Designing an antibody Fv against a bacterial CBS domain-containing protein

The target is a bacterial CBS domain-containing protein: MQIFNWITPNPTCVNPQDTLEKARELMTAGGFRRLPVVEGDKRLVGMISERDVRQHLGYLPQTRVNAAMASSPISIPQGETAEFAAKLMLQHKIGGLPVINEGRVVGIVTTTDLLKALLNVVQAAGDILKQ

The starting Fv, numbered sequentially along each chain, is: VH: EVQLQESGPSLVKPSQTLSLTCSVTGDSVTNEYWSWIRKFPGNKLEYMGYIDTKGKAKYHPSLKSRISITRDTSKNQYYLQLNSVTTEDTATYYCARSGRGYWGQGTSVTVSS VL: DIVLTQSPATLSVTPGDSVSLSCRASQSVFDDLHWYQQKSHESPRLLIKYATTLESGIPSRFSGSGSGTDFTLSINSVETEDFGMYFCQQNILFPTTFGGGTKLEIK

Computed backbone of the complex, before any changes:
């Protein structure tokens, strides 16, 4: 099962030079727990989470995204499987992966998206999900 | 400002290897994804493949058995090799930075005996 | 591969006319659909990115609309410099693919 059918396309992104205040505003406004960090034409350079932002409360307007982000983010090519995505999320204990094509962010896939995909399979086949 | 320039032969015989060079100025070949695209007679465009920031290439499935994209970081160039060409490979060949308005001028290649 | 079907293949107009060019995708490309212009003996020029965003330096008479599978490039009051080929491109799923093109020509 390819992840392409379960991605959130055109995810909200931030730039490394944006403030953590902007990142938190975007997370709050959209209900996102993490945002890809991009430069140029959506080239992935990092990932920023609610947890990263929370570690800088009190300093959000003065702190840039690149100071708090994961600068070597785990990502997944758009042609990969939901199983491979789930394995990466479990292995690295992360709830979302930026999905890339030619280094450009095309989407994001989350544990919730994978649970929805699995629920479809289980409902069709009557099988019980194992993580 | 990024500029790309293709160079190579304009005539290649069937069964030979087509070799093209893209010279890049204004950016490093290690900083972005770089592609080869060709336009056939009749204005059909085909994306041939790309080379990533780590020097690894990915190819259109129809070309995978006979295409190679490589680079030379010291010369700031990247290359196309297309083996076993036929007259159906006659096209204008473009180098491009990942489809973002940075295309070379194009070079016309005819495959003919 | 995602197939992009452009229509019409040729569009003959008089300068000053307003026109619309269609691009249909064989499956959803969301908004990852881009429009190029190519004149004779020139490289393709990016006009519209992500379905609706006008590229810097492109005249405002160009606009894009659509999402998913159905997309339109509109030219309000065609000028003589606008004649040429127009291509759509998707880049959501490798390999990147292009439409067959629409030729805009003078009537």
């Amino acid at each position: 099962m390819q992840i392409f059918n379960w991605i959130t396309p055109n995810p909200t992104c931030v730039n490394p030079q944006d403030t953590l205040e902007k990142a938190r505003e975007l997370m709050t406004a959209g209900g996102f727990r993490r945002l890809p960090v991009v430069e140029g034409d959506k080239r992935l350079v990092g990932m920023i989470s609610e947890r990263d932002v929370r570690q800088h409360l009190g300093y959000l307007p003065q702190t840039r995204v690149n100071a708090a982000m994961a600068s070597s983010p785990i990502s997944i090519p758009q042609g990969e499987t939901a199983e491979f995505a789930a394995k990466l999320m479990l292995q690295h204990k992360i709830g979302g992966l930026p999905v890339i094509n030619e280094g450009r962010v095309v989407g994001i896939v989350t544990t919730t998206d994978l649970l929805k995909a699995l629920l479809n399979v289980v409902q069709a086949a009557g099988d019980i999900l194992k993580q | 400002e990024v500029q790309l320039q293709e160079s190579g032969p304009s005539l290649v015989k069937p069964s030979q290897t087509l070799s093209l060079t893209c010279s890049v100025t204004g950016d490093s070949v290690t900083n972005e994804y770089w592609s080869w695209i060709r336009k056939f007679p009749g204005n059909k465009l085909e994306y041939m493949g790309y080379i990533d920031t780590k020097g690894k290439a990915k190819y259109h499935p129809s070309l995978k058995s006979r295409i190679s994209i490589t680079r030379d970081t010291s010369k700031n160039q990247y290359y196309l090799q297309l083996n076993s060409v036929t007259t159906e490979d006659t096209a204008t060949y473009y180098c491009a930075r990942s489809g973002r308005g940075y295309w070379g001028q194009g070079t016309s290649v005819t495959v003919s005996s | 591969d995602i197939v992009l079907t452009q229509s019409p293949a040729t569009l003959s107009v008089t300068p000053g006319d307003s026109v619309s060019l269609s691009c249909r995708a064989s499956q959803s490309v969301f908004d990852d659909l881009h429009w190029y212009q190519q004149k004779s003996h020139e490289s393709p020029r990016l006009l519209i990115k992500y379905a609706t965003t006008l590229e810097s330096g492109i005249p405002s008479r160009f606009s894009g609309s659509g999402s998913g599978t159905d997309f339109t490039l509109s030219i309000n009051s065609v000028e003589t410099e606008d004649f040429g080929m127009y291509f759509c491109q998707q880049n959501i799923l490798f390999p990147t693919t292009f439409g067959g093109g629409t030729k805009l020509e003078i009537k």

Nothing here is measured; all structures and outcomes are computed predictions.

Problem. A variant has glutamate in place of VL Leu93, which rests against target Phe4 and Gln78. What does this do to affinity?

Solution. It lowers predicted affinity, and the starting design remains the parent, the best design so far. The variant cannot be placed reliably on the target. A charged group is probably a poor neighbour for the Phe4 ring.

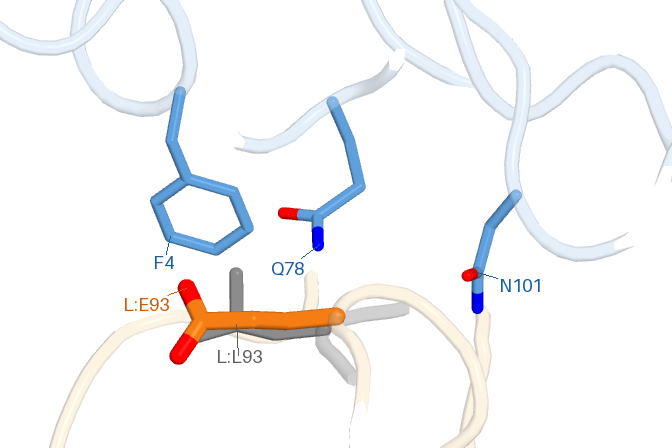
Glutamate in place of VL Leu93 near target Phe4 and Gln78, with the old side chain gray, the new one orange and target residues blue. Only one of the repeated predictions is pictured each time, with dashes for its possible hydrogen bonds; the discussion ignores those that don't recur across predictions.

Problem. Take leucine in place of VL Tyr50 and proline in place of VL Phe94. The tyrosine hydrogen-bonds to target Asp41 and Arg104 and lies against Lys42; the phenylalanine only grazes target Gln78, Asn101 and Glu102. In brief, what is the effect on binding?

Solution. Strongly negative in the prediction, with no trustworthy complex. Leucine cannot supply tyrosine's hydrogen bonds, and proline may distort its loop, but their effects cannot be separated.

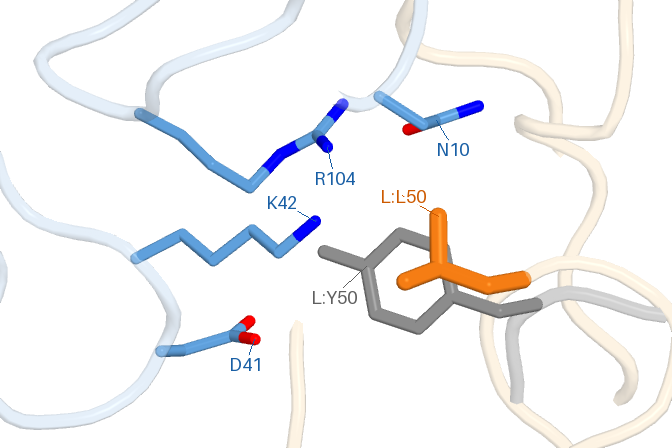
Leucine in place of VL Tyr50, near target Asp41, Lys42 and Arg104.

Problem. Consider asparagine in place of VH Ser98, which brushes target Glu102, and isoleucine in place of VH Arg100, which forms a salt bridge with target Asp41. Keep, cut or indifferent?

Solution. Cut; predicted binding worsens greatly, and the binding geometry becomes uncertain. Losing the charge partner of Asp41 is a plausible cause, though the larger residue at VH 98 may contribute.

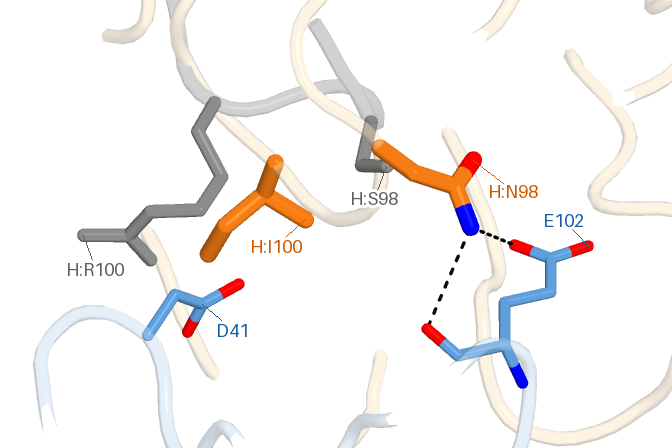
Asparagine in place of VH Ser98 and isoleucine in place of VH Arg100, with target Asp41 and Glu102.

Problem. VL Leu93 touches target Phe4 and Gln78. Is phenylalanine in place of this leucine expected to enhance or reduce affinity?

Solution. It is expected to reduce it, and no dependable arrangement emerges. Since both glutamate and phenylalanine fall short, the site may favor leucine's size and shape as well as its hydrophobicity.

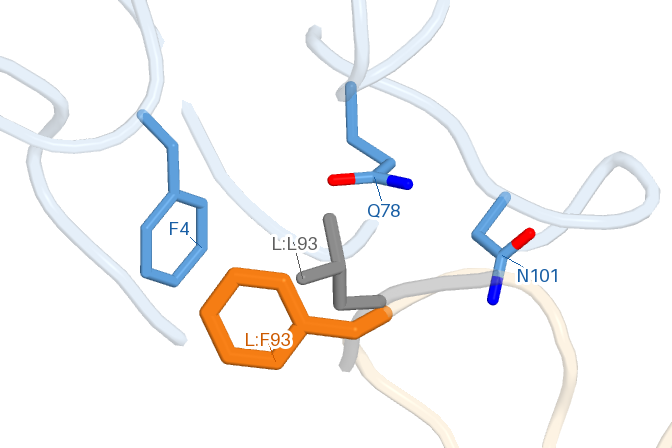
Phenylalanine in place of VL Leu93, near target Phe4 and Gln78.

Problem. A variant has tryptophan in place of VH Tyr33, which lies over target Glu102 and Gly103, and tyrosine in place of VL Phe30, which meets target Phe4 and Pro9. What is the verdict?

Solution. Unfavorable, with much weaker predicted binding and no reliable contacts to inspect. Both side chains grow, so crowding is possible, but this variant cannot show which is responsible.

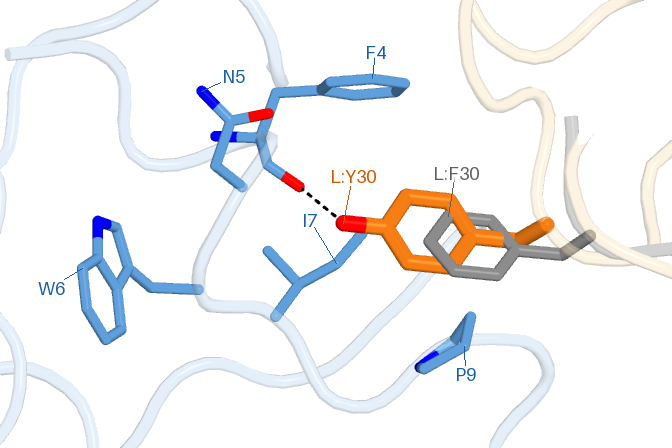
Tyrosine in place of VL Phe30, near target Phe4, Ile7 and Pro9.

Problem. VL Phe94 only skims target Gln78, Asn101 and Glu102. What does serine in place of Phe94 do to affinity?

Solution. It lowers computed affinity and leaves the complex poorly defined. Such faint contacts do not explain the loss; the ring may instead support the binder's own loop.

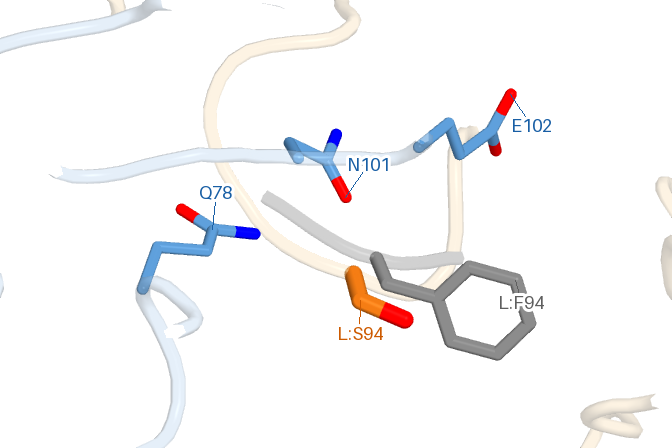
Serine in place of VL Phe94, near target Gln78, Asn101 and Glu102.

Problem. Take arginine in place of VL Asn91. The asparagine hydrogen-bonds to target Asn101, makes backbone hydrogen bonds with Asn101 and Arg104, and leans on Arg104. What is the effect on binding?

Solution. Positive, by prediction, and this variant becomes the parent. Arg91 gives up the side-chain bond to Asn101, keeps the other contacts and adds a salt bridge to target Asp41, against which VL Tyr50 now also rests. The new charge pair apparently outweighs the cost of sitting near the positive target Arg104.

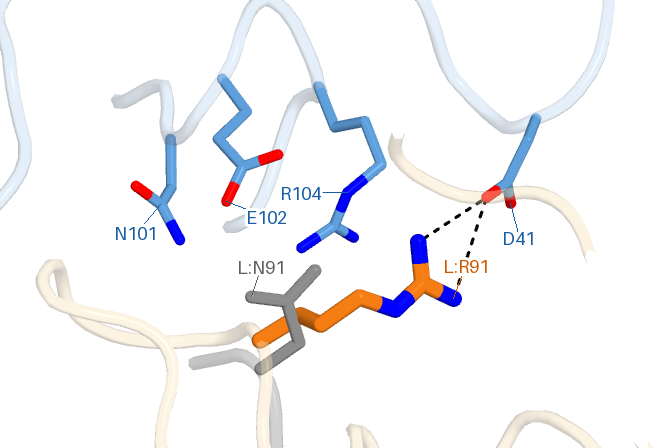
Arginine in place of VL Asn91, with target Asp41, Asn101 and Arg104.

Problem. Consider histidine in place of both VH Gly99 and VH Arg100, each of which hardly reaches target Asp41 in this parent. Keep, cut or indifferent?

Solution. Keep; modelled binding improves, and both histidines join the parent. Both press against Asp41, while His99 also contacts target Arg104 and hydrogen-bonds to the backbone of target Glu102. Hydrogen bonds from VL Asp31 to target Asn10 and from VL Tyr50 to target Arg104 disappear. The polar rings probably compensate by fitting the surface more closely, though credit belongs to the pair.

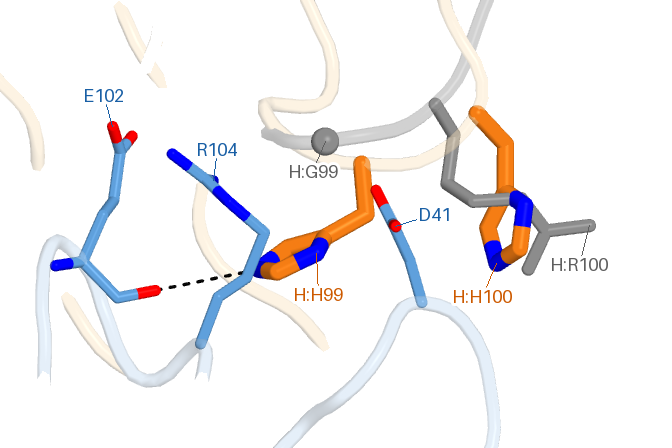
Histidines in place of VH Gly99 and Arg100, with target Asp41, Glu102 and Arg104.

Problem. VL Phe30 now sits against target Phe4, Ile7 and Pro9. Is tyrosine in place of Phe30, on its own, expected to enhance or reduce affinity?

Solution. It is expected to do neither, so the parent stays. Tyrosine keeps the same neighbours, and VL Asp31 regains its hydrogen bond to target Asn10. This tolerance points to tryptophan at VH 33 as the likelier cause of the earlier paired loss, although the parent has since changed.

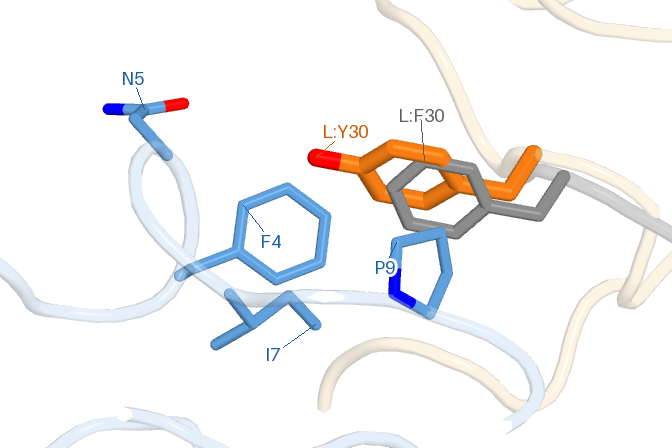
Tyrosine in place of VL Phe30, beside target Phe4, Ile7 and Pro9.

Problem. A variant has tyrosine in place of VL Asp32, which grazes target Val106, and tryptophan in place of VL Tyr50, which hydrogen-bonds to target Asp41 and rests on Asp41 and Lys42. What is the verdict?

Solution. Unfavorable, with far weaker predicted binding and no credible placement. Two enlarged side chains may crowd the interface, and the hydroxyl at VL 50 is gone. Both variants that remove this tyrosine fare badly, but neither isolates it.

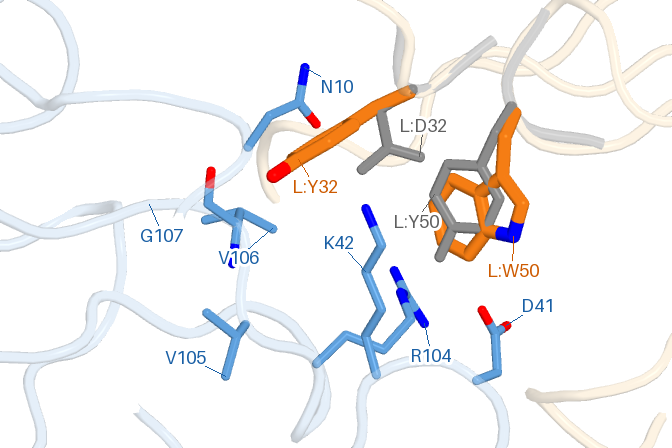
Tyrosine in place of VL Asp32 and tryptophan in place of VL Tyr50, overlaid on the parent's pose near target Asp41, Lys42 and Val106.

Problem. Take arginine in place of VH Tyr33, which covers target Glu102 and Gly103, and asparagine in place of VL Ile92, which touches target Phe4 and Val106. What does the pair do to affinity?

Solution. It sharply lowers predicted affinity, leaving the new contacts unknown. Asparagine probably suits the nonpolar patch poorly, and arginine may not replace a flat ring even beside a glutamate. Either could account for the loss.

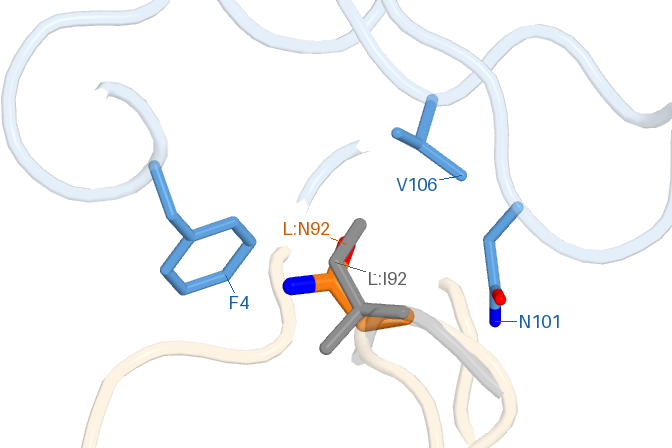
Asparagine in place of VL Ile92, overlaid on the parent's pose near target Phe4 and Val106.

Problem. Consider glutamate in place of VL Arg91 and valine in place of VL Ile92. The arginine pairs with target Asp41 and contacts Asn101 and Arg104; the isoleucine meets target Phe4 and Val106. Briefly, what is the effect on binding?

Solution. Strongly negative as computed, with no dependable complex. Glutamate might suit Arg104, but repulsion from Asp41 plausibly matters more. The shorter valine may also loosen the packing.

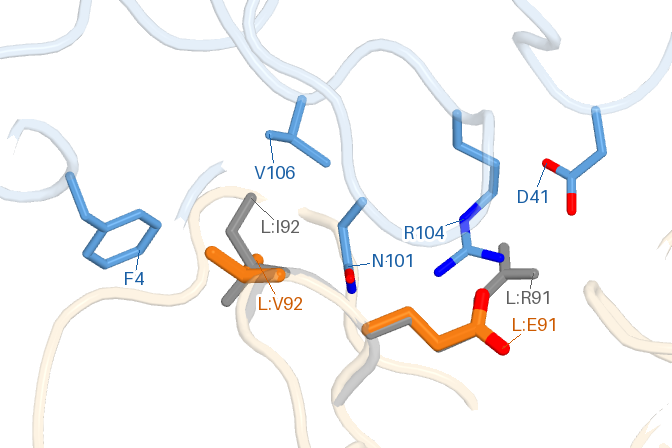
Glutamate in place of VL Arg91 and valine in place of VL Ile92, overlaid on the parent's pose near target Phe4, Asp41, Arg104 and Val106.

Problem. A variant has glutamine in place of VL Phe30, whose ring contacts target Phe4, Ile7 and Pro9. Keep, cut or indifferent?

Solution. Keep; predicted binding improves, making this the parent. Gln30 lets go of Phe4 and Ile7, stays against Pro9 and hydrogen-bonds to the backbone of target Asn10. Elsewhere, VH His99 reaches target Arg43 and VH His100 gains a backbone hydrogen bond with target Asp41, while VL Tyr50 loses its packing against Asp41. The amide's bond and these adjustments seem to be worth more than the aromatic contact.

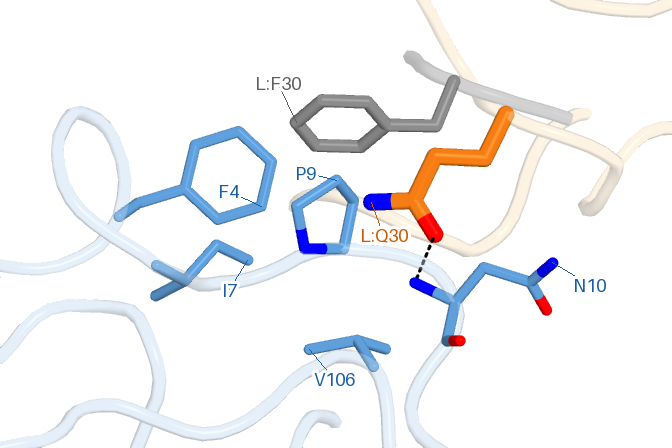
Glutamine in place of VL Phe30, with target Phe4, Ile7, Pro9 and Asn10.

Problem. VH Ala57 has no consistent contact with the target. Is glycine in place of Ala57 expected to enhance or reduce affinity?

Solution. It is expected to do neither, and the parent is retained. Glycine makes no lasting contact either, so the methyl group appears dispensable.

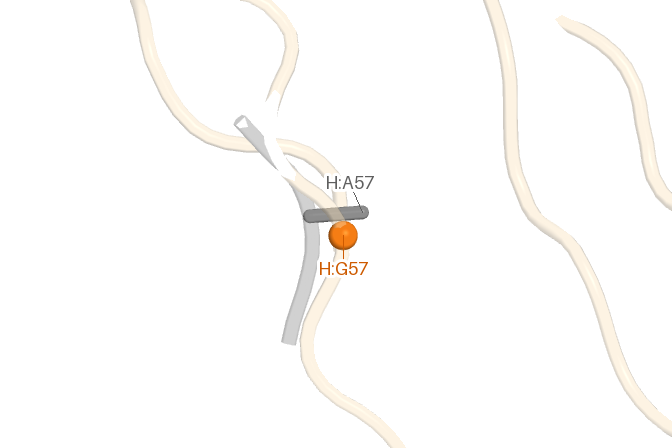
Glycine in place of VH Ala57, with no target residue close enough to draw.

Problem. Take leucine in place of VH His100 and phenylalanine in place of VL Gln30. The histidine touches target Gly40 and Asp41, with a backbone hydrogen bond to the latter; the glutamine touches target Pro9 and bonds to the Asn10 backbone. What is the verdict?

Solution. Unfavorable, with much weaker modelled binding. Leu100 only rests against Asp41, and Phe30 against Pro9. VH His99 loses its hold on target Glu102 and Arg104, and VH Asn31 its backbone bond with target Arg43. New polar links from VL Asp32 and Tyr50 to target Arg104, and from VL Thr96 to target Glu102, do not compensate. The loss exceeds glutamine's earlier gain, suggesting that leucine also hurts, perhaps by unsettling its loop.

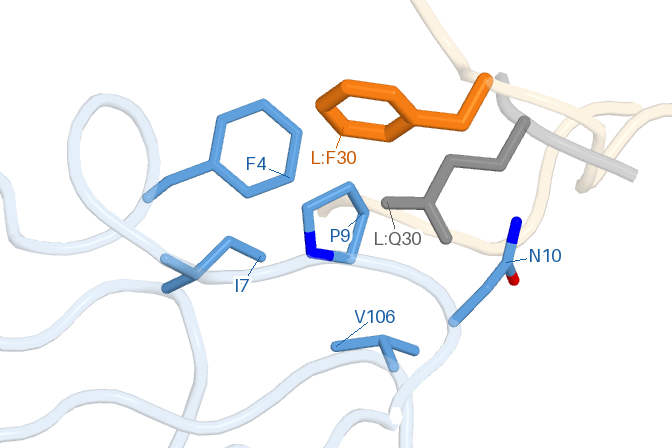
Phenylalanine in place of VL Gln30, near target Pro9 and Asn10.

Problem. VL Arg91 forms a salt bridge with target Asp41 and backbone hydrogen bonds with target Asn101 and Arg104. What does tyrosine in place of Arg91 do to affinity?

Solution. It greatly lowers predicted affinity, and the Fv finds no convincing position. Lost charge pairing and a rigid ring may both contribute. Arginine also outperforms asparagine here, consistent with a preference for a long, positive side chain.

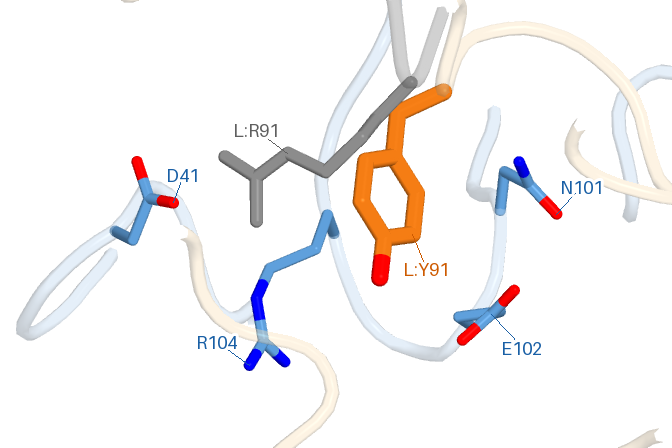
Tyrosine in place of VL Arg91, near target Asp41, Asn101 and Arg104.

Problem. Consider aspartate in place of VH Glu32, which forms a salt bridge with target Arg43, and arginine in place of VH Tyr33, which lies on target Glu102 and Gly103. In short, what is the effect on binding?

Solution. Strongly negative in the prediction, with geometry too uncertain to read. Aspartate may be too short to reach Arg43, and arginine may lose the ring's fit. Every replacement of Tyr33 accompanies a large loss, but always alongside another substitution.

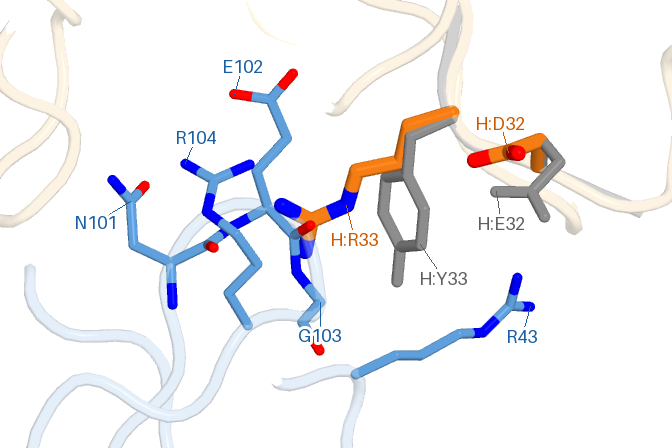
Aspartate in place of VH Glu32 and arginine in place of VH Tyr33, overlaid on the parent's pose near target Arg43, Glu102 and Gly103.

The best design overall carries VH His99 and His100 with VL Gln30 and Arg91. It is predicted to bind far better than the starting design, with moderate confidence in the modelled interface.

Its sequence is: VH: EVQLQESGPSLVKPSQTLSLTCSVTGDSVTNEYWSWIRKFPGNKLEYMGYIDTKGKAKYHPSLKSRISITRDTSKNQYYLQLNSVTTEDTATYYCARSHHGYWGQGTSVTVSS VL: DIVLTQSPATLSVTPGDSVSLSCRASQSVQDDLHWYQQKSHESPRLLIKYATTLESGIPSRFSGSGSGTDFTLSINSVETEDFGMYFCQQRILFPTTFGGGTKLEIK

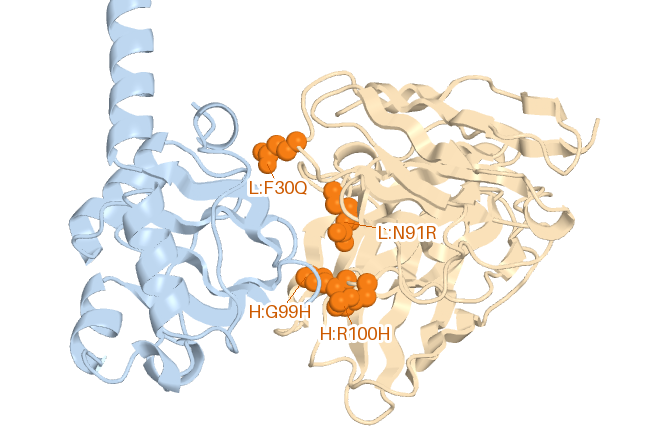
The whole final complex, with the target pale blue, the binder pale orange and side chains that differ from the start as orange spheres.

The predictions favor a binder that surrounds target Asp41 and the Asn101 to Arg104 stretch with well-fitted polar groups. Arginine at VL 91 has the clearest support, pairing with Asp41. The histidines at VH 99 and 100 help as a pair, combining packing with hydrogen bonds. At VL 30, glutamine reaching the target Asn10 backbone is preferred to an aromatic ring.

Near target Phe4, the predictions favor aliphatic side chains: leucine at VL 93 and, less certainly, isoleucine at VL 92. VL Phe94 is worth retaining despite its scant contact. VH Glu32 against target Arg43, VH Tyr33 against target Glu102 and Gly103, and VL Tyr50 against target Asp41 also look worth keeping, though that evidence comes from paired substitutions. VH Tyr47, Tyr50 and Ser98 contact target Glu102 but are not tested individually.

The changes to avoid, by these predictions, are an aromatic or probably an acidic residue at VL 91, a negative charge or extra bulk at VL 93, and swaps that put purely hydrophobic side chains in place of the polar partners of target Asp41.